A leucine on one of the target's helices sat at the centre of this binding site, ringed by aromatic and aliphatic side chains from an antibody heavy chain. The target was an NTP pyrophosphohydrolase MazG-like domain-containing protein, possibly a single domain of it, and the binder was an antibody Fv.

Target sequence: MDRGPSRSLASLQNLFREVYISRDLSRGADRTLLWLASELGELADAYLKRDTRSMREEAADVFAWLCSFCNVVGIDLEEAVMQKYGNGCPRCSSSPCRCPMV

Starting Fv: VH: QVQLVQSGAEVKKPGSSVKVSCKASGYFFRGYVISWVRQAPGQGLEYLGYIYPLYSFTNYNDKFKGRVTITADKSTSTAYMELSSLRSEDTAVYYCARNNIYTDGLGLDVWGQGTMVTVSS VL: DVVMTQSPLSLPVTLGQPASISCRSSQSLVDGYGRNALYWFQQRPGQSPRRLIYKASNRDSGVPDRFSGSGSGTDFTLKISRVEAEDVGVYYCMQTLKEPLTFGQGTKLEIK

Predicted starting complex, target first:
């Protein structure tokens, strides 16, 4: 088994796929996406309450739900990120970004 | 139009294997799960397993104790189910069915026409 | 395995009359969002199964509105408001909440 202890985005996404893929397939993509949106709400609530422990847990859950959604629909998240941001800002190509402030 | 077209009927002897094909058309093959279900003469439906071709991820009903193997060929949009160590009680019509995992989960929304497999000496 | 129990197993019905088929699961089929992982199929004589209802109560496209599904948890019902000759066949429920996927034993609907 060459699934090493790497902490890359791809290895984490694969970890969630191994644990949850059959449940995620049974649930389907649309409901998995709704769970992700719900979890963002939980993170926002924890922040508004200044609940640092809950913020950490909810942030982890948000990431897990994003990976679950990507696994169902076939998005390799690391590849997607690198294709868009691998050469710096996708608008100005700089690192750090030189785009005007919004 | 979504279609699943299966290979023709087979007559097999006990102890042999059978491989049934299921050719899909009318949709993005790799993005949908294909399940296999069988029906013995005069009896109900029994689930065998599925494949998600995108990852070659399979899930099997433990009842078949490793006798079933489900595969997919992405280049021909074809799923296969192989059942080994055949017994007379494996005589059945074998169906493939698609799962619309985007809305319905593992709900078997489109079915193939079925393949009769007869196991007799 | 989740056991799916249908009743009745044989259902003779007079044309134009309602029909009702019960499906009971050995475990609750409610998922984490309160949806029921329950499906209904029709198999006409000599044909492949055809899905009628998904997620307990949603009718598939092209399925006549005389078919309706209801229920939650462990008890589910398929109703046909006015049986037509083309409704002859065997009806199956199926659950997808727990592996392996399991079907009820079937209900044979006949015109008397």
């Amino acid at each position: 088994m060459d699934r090493g202890p790497s902490r890359s985005l791809a290895s984490l996404q694969n970890l969630f796929r191994e644990v949850y893929i059959s449940r995620d397939l049974s649930r389907g993509a649309d409901r998995t996406l709704l769970w992700l949106a719900s979890e963002l709400g939980e993170l926002a609530d924890a922040y508004l309450k200044r609940d640092t422990r809950s913020m950490r847990e909810e942030a982890a859950d948000v990431f897990a739900w994003l990976c679950s959604f990507c696994n169902v629909v076939g998005i390799d998240l690391e590849e997607a990120v690198m294709q868009k941001y691998g050469n710096g800002c996708p608008r100005c190509s700089s690192s750090p970004c030189r785009c005007p402030m919004v | 139009q979504v279609q699943l077209v299966q290979s023709g009927a087979e007559v097999k002897k006990p102890g042999s294997s059978v491989k049934v094909s299921c050719k899909a058309s009318g949709y993005f093959f790799r993005g949908y799960v294909i399940s296999w279900v069988r029906q013995a003469p005069g009896q109900g439906l029994e689930y065998l397993g599925y494949i998600y071709p995108l990852y070659s991820f399979t899930n099997y009903n433990d009842k078949f104790k490793g006798r079933v193997t489900i595969t997919a060929d992405k280049s021909t949009s074809t799923a296969y189910m192989e059942l080994s160590s055949l017994r007379s009680e494996d005589t059945a019509v074998y169906y493939c069915a698609r799962n619309n995992i985007y809305t319905d989960g593992l709900g078997l929304d489109v079915w193939g026409q079925g393949t009769m497999v007869t196991v007799s000496s | 395995d989740v056991v799916m129990t249908q009743s009745p197993l044989s259902l003779p019905v007079t044309l134009g009359q309602p029909a009702s088929i019960s499906c009971r699961s050995s475990q609750s089929l409610v998922d984490g969002y309160g949806r029921n992982a329950l499906y209904w199929f029709q198999q006409r004589p000599g044909q492949s199964p055809r899905r009628l209802i998904y997620k307990a109560s949603n009718r598939d496209s092209g399925v006549p509105d005389r078919f309706s599904g209801s229920g939650s948890g462990t008890d589910f019902t398929l109703k046909i408001s006015r049986v037509e000759a083309e409704d002859v066949g065997v009806y199956y429920c199926m659950q997808t909440l727990k592996e392996p996927l399991t079907f009820g034993q079937g209900t044979k609907l006949e015109i008397k």

All structures and outcomes here were computational predictions, judged at the binding interface, and none was measured. Residues are numbered sequentially along each chain, not by an antibody scheme. Those marked heavy or light belong to the binder, and the rest to the target.

At the start, that leucine, Leu25, was surrounded by heavy Val33, Tyr50, Tyr52, Phe57 and Ile101. Heavy CDR3 formed main-chain hydrogen bonds with target Ala29 and Asp30, while light CDR1 lay against target Arg31, Leu34 and Trp35. Each design was made from the best sequence so far, called the parent sequence.

The first design combined heavy I101A with light Y33F. Heavy Ile101 had rested on Leu25 and shared a main-chain hydrogen bond with Ala29, while light Tyr33 had packed against Leu34 and Trp35 and hydrogen-bonded to their backbone. Predicted binding was greatly reduced, and the Fv could not be placed reliably on the target. Alanine may have left a gap beside Leu25, although the two mutations were not separated.

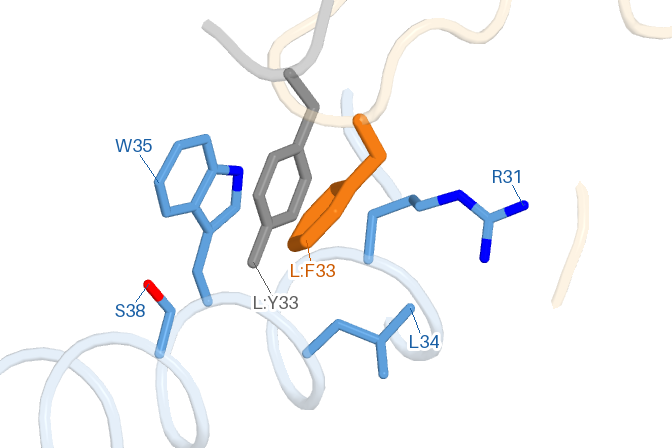
Light Y33F, with the old side chain in gray, the new one in orange, and target Arg31, Leu34, Trp35 and Ser38 in blue. The close-ups each come from a single predicted structure, whose polar contacts are dashed; the description keeps to bonds found in a majority of the models.

Heavy F57Y and light R35N came next. Heavy Phe57 had covered Ile21, Ser22 and Leu25, and light Arg35 had pressed against the likewise positive Arg31. This design was expected to be a stronger binder and became the parent sequence. The tyrosine packed against Ile21, and the asparagine hydrogen-bonded to Arg31. Trading charge repulsion for a neutral polar contact plausibly helped, though either mutation could have contributed.

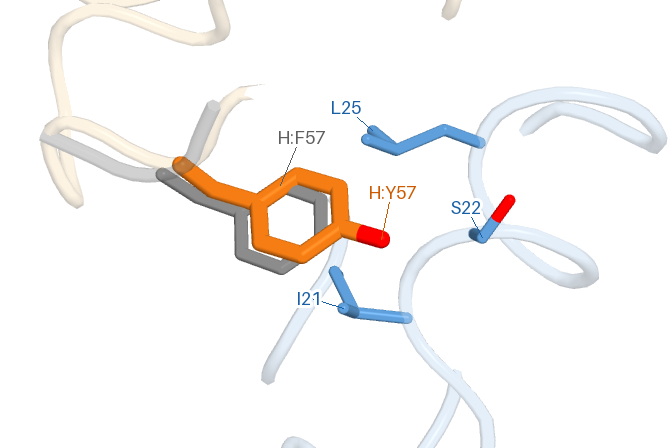
Heavy F57Y beside target Ile21, Ser22 and Leu25.

Heavy N59S and light G32L altered two peripheral residues, an asparagine that had grazed Ser22 and a glycine that had grazed Trp35. Predicted binding was reduced, so the parent sequence stayed. The serine made no consistent contact, and the leucine only brushed Trp35 despite its bulk. The pair seemed to give up a marginal contact without adding useful packing.

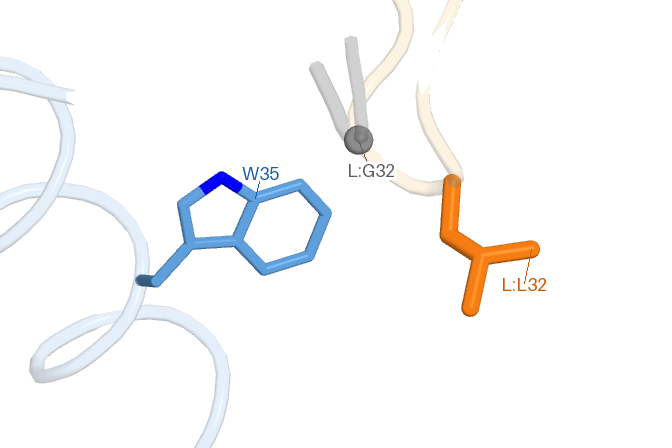
Light G32L next to target Trp35.

Heavy Y57F restored the starting residue over Ile21, while light T96N replaced a threonine whose backbone had hydrogen-bonded to Ser26. The result was expected to be a much weaker binder, with no dependable bound arrangement. Because the starting complex had accommodated heavy Phe57, suspicion fell more on light T96N, which may have reshaped the loop presenting that backbone bond.

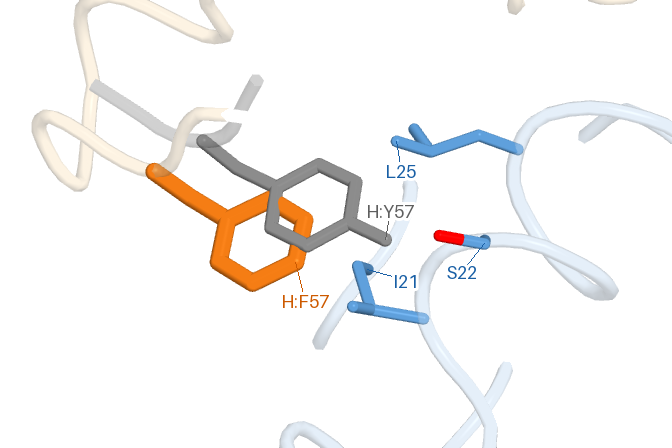
Heavy Y57F with target Ile21, Ser22 and Leu25.

Another design paired heavy Y102I with light G32S. Heavy Tyr102 had lain against Val73 and bonded to Asp30 main chain to main chain, and light Gly32 had sat at the edge of Trp35. Predicted binding fell sharply, leaving no trustworthy complex to inspect. A β-branched isoleucine might have fitted poorly in place of the flat ring, or the light loop might have needed glycine's flexibility.

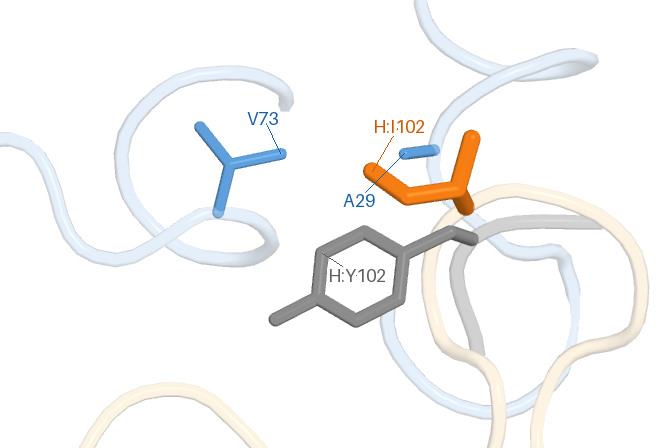
Heavy Y102I near target Ala29 and Val73.

Heavy Y55R was tried with light L97V. Heavy Tyr55 had packed against Arg17 and Asn71 and hydrogen-bonded to the Asn71 backbone, whereas light Leu97 had no regular target partner. A far weaker binder was expected, and its position on the target was uncertain. Replacing a ring with a positive charge next to Arg17 was a plausible cause.

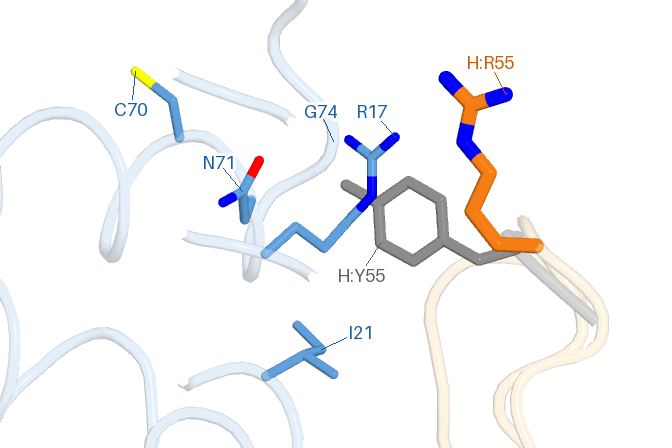
Heavy Y55R, overlaid on the parent's pose, with target Arg17, Ile21, Cys70, Asn71 and Gly74.

In the heavy chain, N59Y enlarged the asparagine skirting Ser22, and Y102V replaced the tyrosine that met Asp30 and Val73. Predicted binding was strongly reduced, and no reliable docking emerged. Valine may have been too short to cover Val73, though crowding by the added tyrosine was also possible.

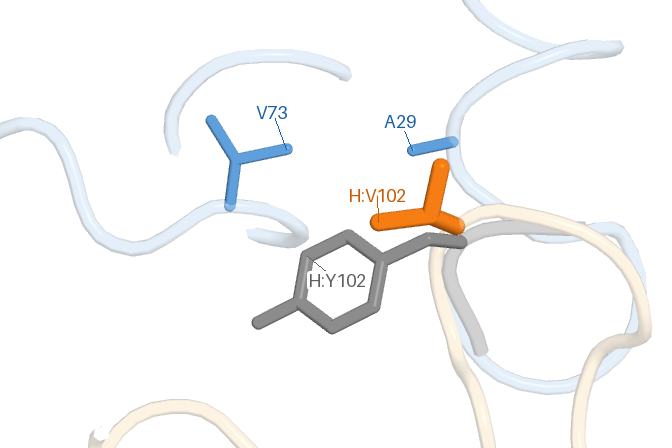
Heavy Y102V alongside target Ala29 and Val73.

Heavy Y57D and light Y33Q exchanged two tyrosines for polar residues. The heavy one had contacted Ile21, and the light one Leu34 and Trp35. This design was expected to bind much more weakly, and its contacts could not be assigned. Both rings had faced hydrophobic side chains, which aspartate and glutamine would probably cover poorly.

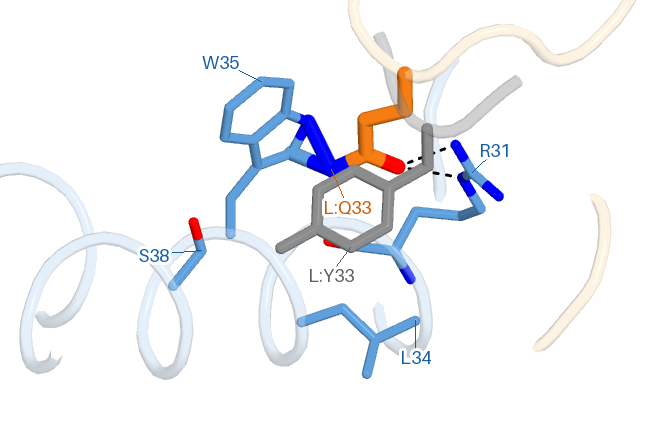
Light Y33Q among target Arg31, Leu34, Trp35 and Ser38.

The heavy mutations Y57T and Y102R changed the tyrosine on Ile21 and the tyrosine at Asp30 and Val73. Predicted binding dropped far below that of the parent sequence, with no well-defined complex. Arginine might in principle have paired with Asp30, but any such attraction apparently did not make up for removing the two rings.

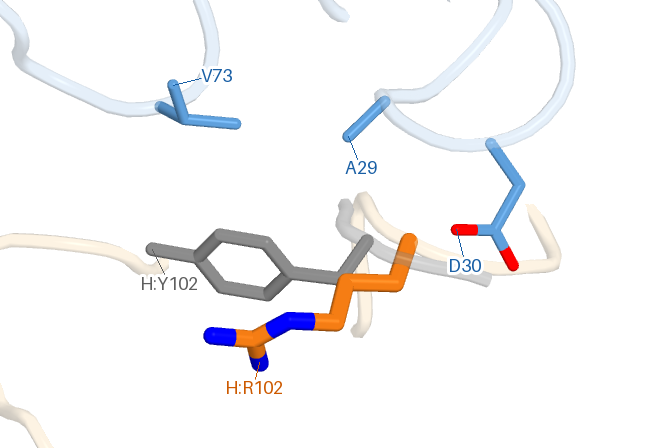
Heavy Y102R with target Ala29, Asp30 and Val73.

Heavy L106V shortened a leucine that had lain across Leu25 and Ser26, and light Y33F removed the hydroxyl from the ring at Leu34 and Trp35. Predicted binding was reduced. The valine scarcely reached its two neighbours, and the phenylalanine settled against Arg31 and Trp35 without the earlier hydrogen bonds. Heavy Asp104 gained a salt bridge to Arg31, but heavy Tyr102 lost its main-chain bond to Asp30, suggesting that heavy CDR3 had shifted unfavorably.

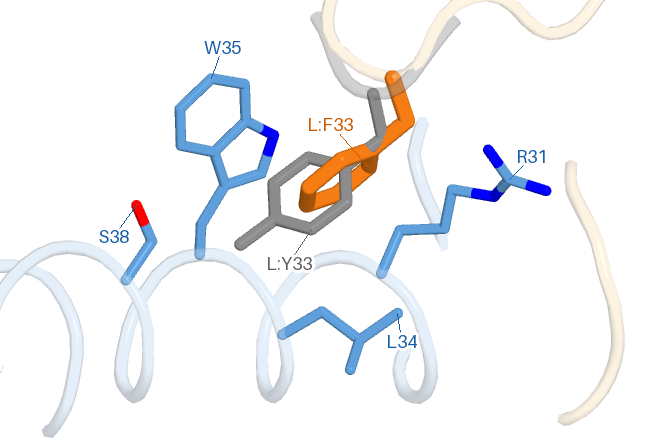
Light Y33F beside target Arg31, Leu34, Trp35 and Ser38.

Heavy I101Y and light N35Y introduced two tyrosines. In the parent sequence, heavy Ile101 had touched Leu25 and Val72 and bonded to the Ala29 backbone, and light Asn35 had hydrogen-bonded to Arg31. The design was expected to be a much weaker binder and could not be positioned with confidence. The space between Leu25 and Val72 may have been too tight for a ring, and the bond to Arg31 may also have suffered.

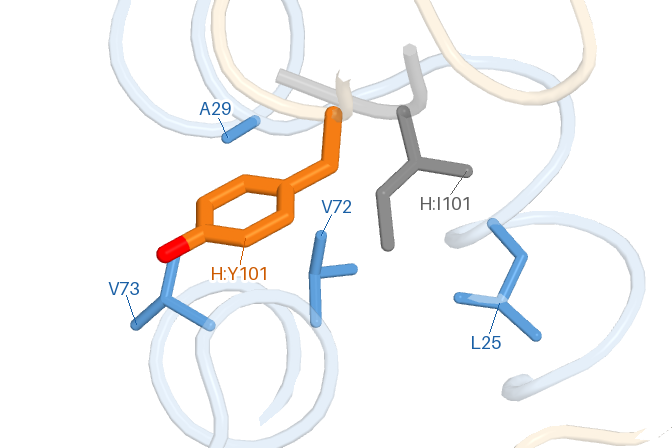
Heavy I101Y amid target Leu25, Ala29, Val72 and Val73.

Heavy I101V and Y102K changed the adjacent residues that had paired with the Ala29 and Asp30 backbone while covering Leu25, Val72 and Val73. Predicted binding was greatly reduced, without a credible bound structure. Valine and lysine retain the same main-chain groups, so the original side chains probably mattered for packing or for holding the loop in register.

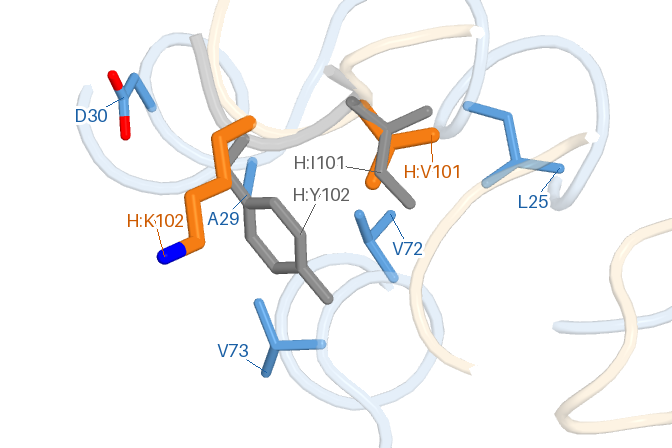
Heavy I101V and Y102K with target Leu25, Ala29, Asp30, Val72 and Val73.

Heavy V33I enlarged one residue that had touched Leu25, while heavy I101A trimmed another that had touched both Leu25 and Val72. A much weaker binder was expected, and the binding geometry remained unresolved. Volume added on one side of Leu25 seemingly could not replace volume removed from another.

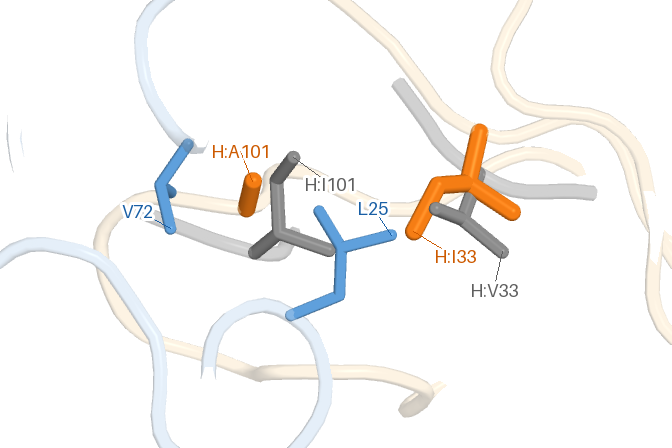
Heavy I101A and V33I around target Leu25 and Val72.

In the light chain, K55Q neutralized a lysine close to the positive Arg31, and T96L replaced the threonine whose backbone bonded to Ser26. Predicted binding was reduced by a wide margin, and no dependable complex was obtained. Easing repulsion would ordinarily help, so this second loss involving light Thr96 hinted that the threonine supported its loop, although it was never mutated alone.

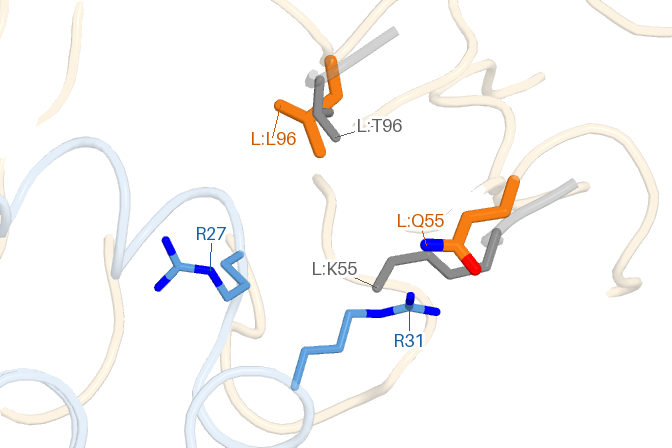
Light K55Q and T96L near target Arg27 and Arg31.

Heavy L54R was then combined with light Y33F. Heavy Leu54 had only skimmed Gly74, and light Tyr33 had held Leu34 and Trp35 through packing and hydrogen bonds. Predicted binding improved, and both mutations entered the parent sequence. The arginine packed against Gly74 and hydrogen-bonded to the Val73 backbone, the phenylalanine contacted Leu34, Trp35 and Ser38, and light Asp31 gained a salt bridge to target Arg31. Arginine probably suited this spot because a helix end exposes carbonyl oxygens. Light Y33F had also appeared in two designs with reduced predicted binding, so it looked tolerated here rather than clearly beneficial.

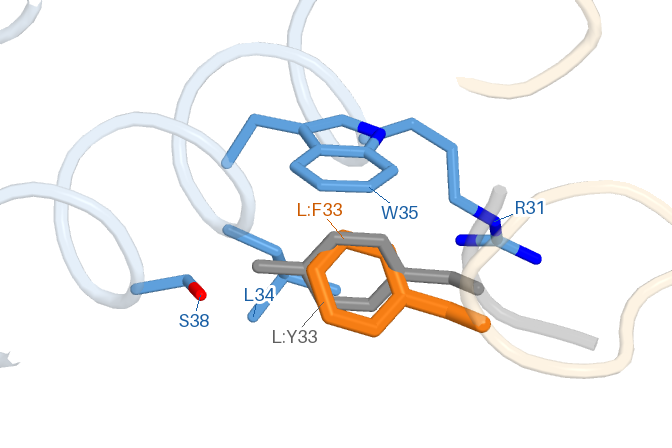
Light Y33F facing target Arg31, Leu34, Trp35 and Ser38.

Heavy Y50F removed the hydroxyl from a ring on Leu25, and heavy N59I made the residue at the fringe of Ser22 hydrophobic. This design was expected to be a weaker binder than the new parent sequence. Both positions kept their contacts, but light Glu99 lost its hydrogen bond to Ser22, while light Lys55 gained one to the Arg27 backbone. Removing two polar groups may have disturbed the hydrogen bonding around Ser22.

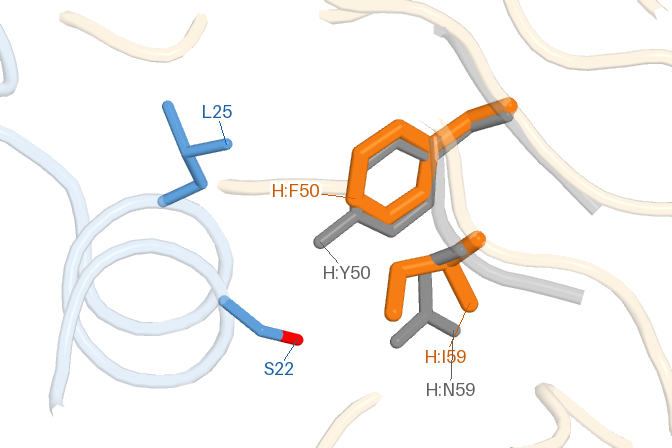
Heavy Y50F and N59I beside target Ser22 and Leu25.

Heavy L106G removed the side chain spanning Leu25 and Ser26, and light K55T replaced a lysine in glancing contact with Arg31. Predicted binding was sharply reduced. Neither new residue held a contact, heavy Ile101 came away from Leu25, and light Glu99 lost its bond to Ser22. As in the earlier valine design, less bulk at heavy position 106 probably loosened the packing around Leu25.

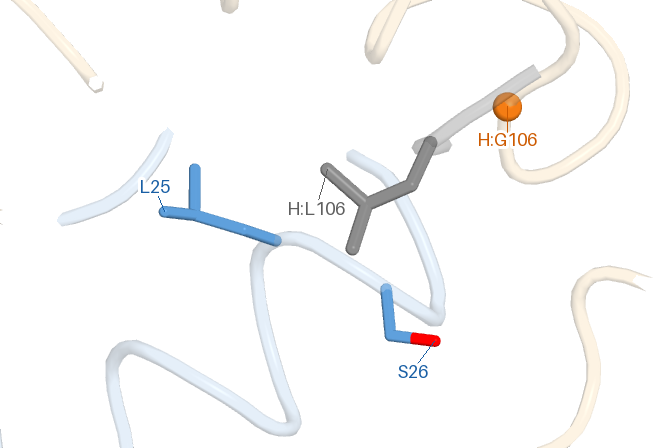
Heavy L106G with target Leu25 and Ser26.

Light D31E lengthened the aspartate that had formed a salt bridge with target Arg31, and light L97F enlarged a leucine with no lasting target contact. The design was expected to be a stronger binder, and both mutations were kept. The glutamate only brushed Arg27, Arg31 and Trp35, without the salt bridge, and the phenylalanine just reached Arg23. Light Lys55 gained a hydrogen bond to the Arg27 backbone, but that bond had also appeared in a less favorable design, so the contacts did not readily explain the gain.

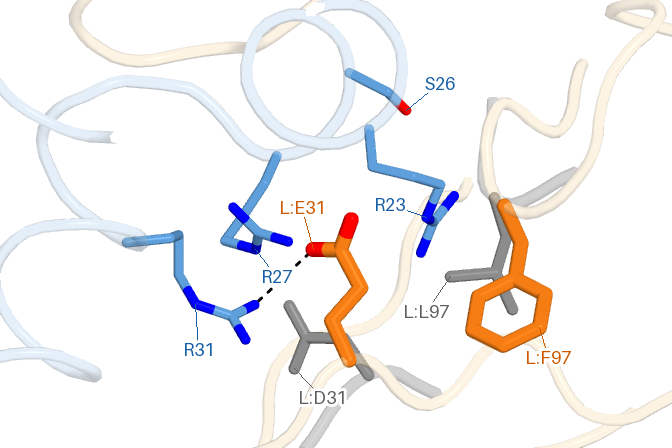
Light D31E and L97F with target Arg23, Ser26, Arg27 and Arg31.

That design was the best overall, carrying heavy L54R and F57Y with light D31E, Y33F, R35N and L97F. Its predicted binding was greatly improved over the start, and its modelled interface was of moderate confidence.

Final Fv: VH: QVQLVQSGAEVKKPGSSVKVSCKASGYFFRGYVISWVRQAPGQGLEYLGYIYPRYSYTNYNDKFKGRVTITADKSTSTAYMELSSLRSEDTAVYYCARNNIYTDGLGLDVWGQGTMVTVSS VL: DVVMTQSPLSLPVTLGQPASISCRSSQSLVEGFGNNALYWFQQRPGQSPRRLIYKASNRDSGVPDRFSGSGSGTDFTLKISRVEAEDVGVYYCMQTFKEPLTFGQGTKLEIK

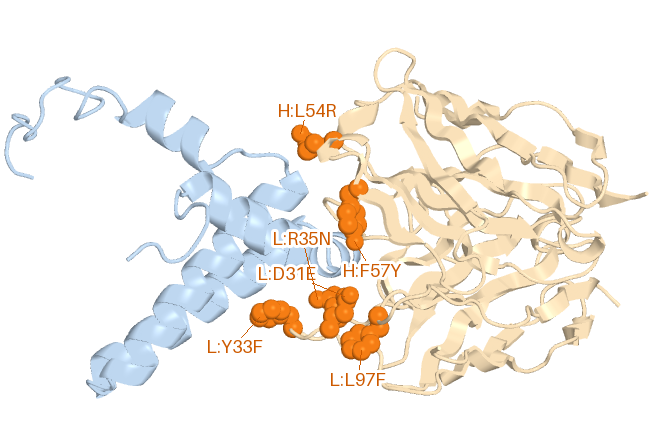
The whole final complex, with the target in pale blue, the binder in pale orange and the side chains that differ from the start as orange spheres.

Because mutations came in pairs, preferences at single positions remained inferences. The predictions favored a close hydrophobic enclosure of Leu25, built from heavy Val33, Tyr50, Tyr52, Ile101 and Leu106. They favored keeping heavy Ile101 and Tyr102, whose main chains paired with Ala29 and Asp30 as their side chains covered Val72 and Val73. Around this core they preferred aromatic rings, with heavy Tyr55 at Arg17 and Asn71, heavy Tyr57 at Ile21 and Ser22, and phenylalanine or tyrosine at light position 33 against Leu34 and Trp35.

At the polar rim, the predictions favored heavy Arg54 reaching the Val73 backbone, a neutral light Asn35 beside Arg31, light Thr96 at Ser26 and light Glu99 bonded to Ser22. Light Glu31 and Phe97 were favored together despite their faint contacts. The changes to avoid, as predicted, were resizing heavy Ile101, shrinking heavy Leu106, replacing light Thr96, exchanging interface rings for aliphatic, polar or charged side chains, stripping polar groups near Ser22, and setting an arginine directly against target Arg17 or Arg31.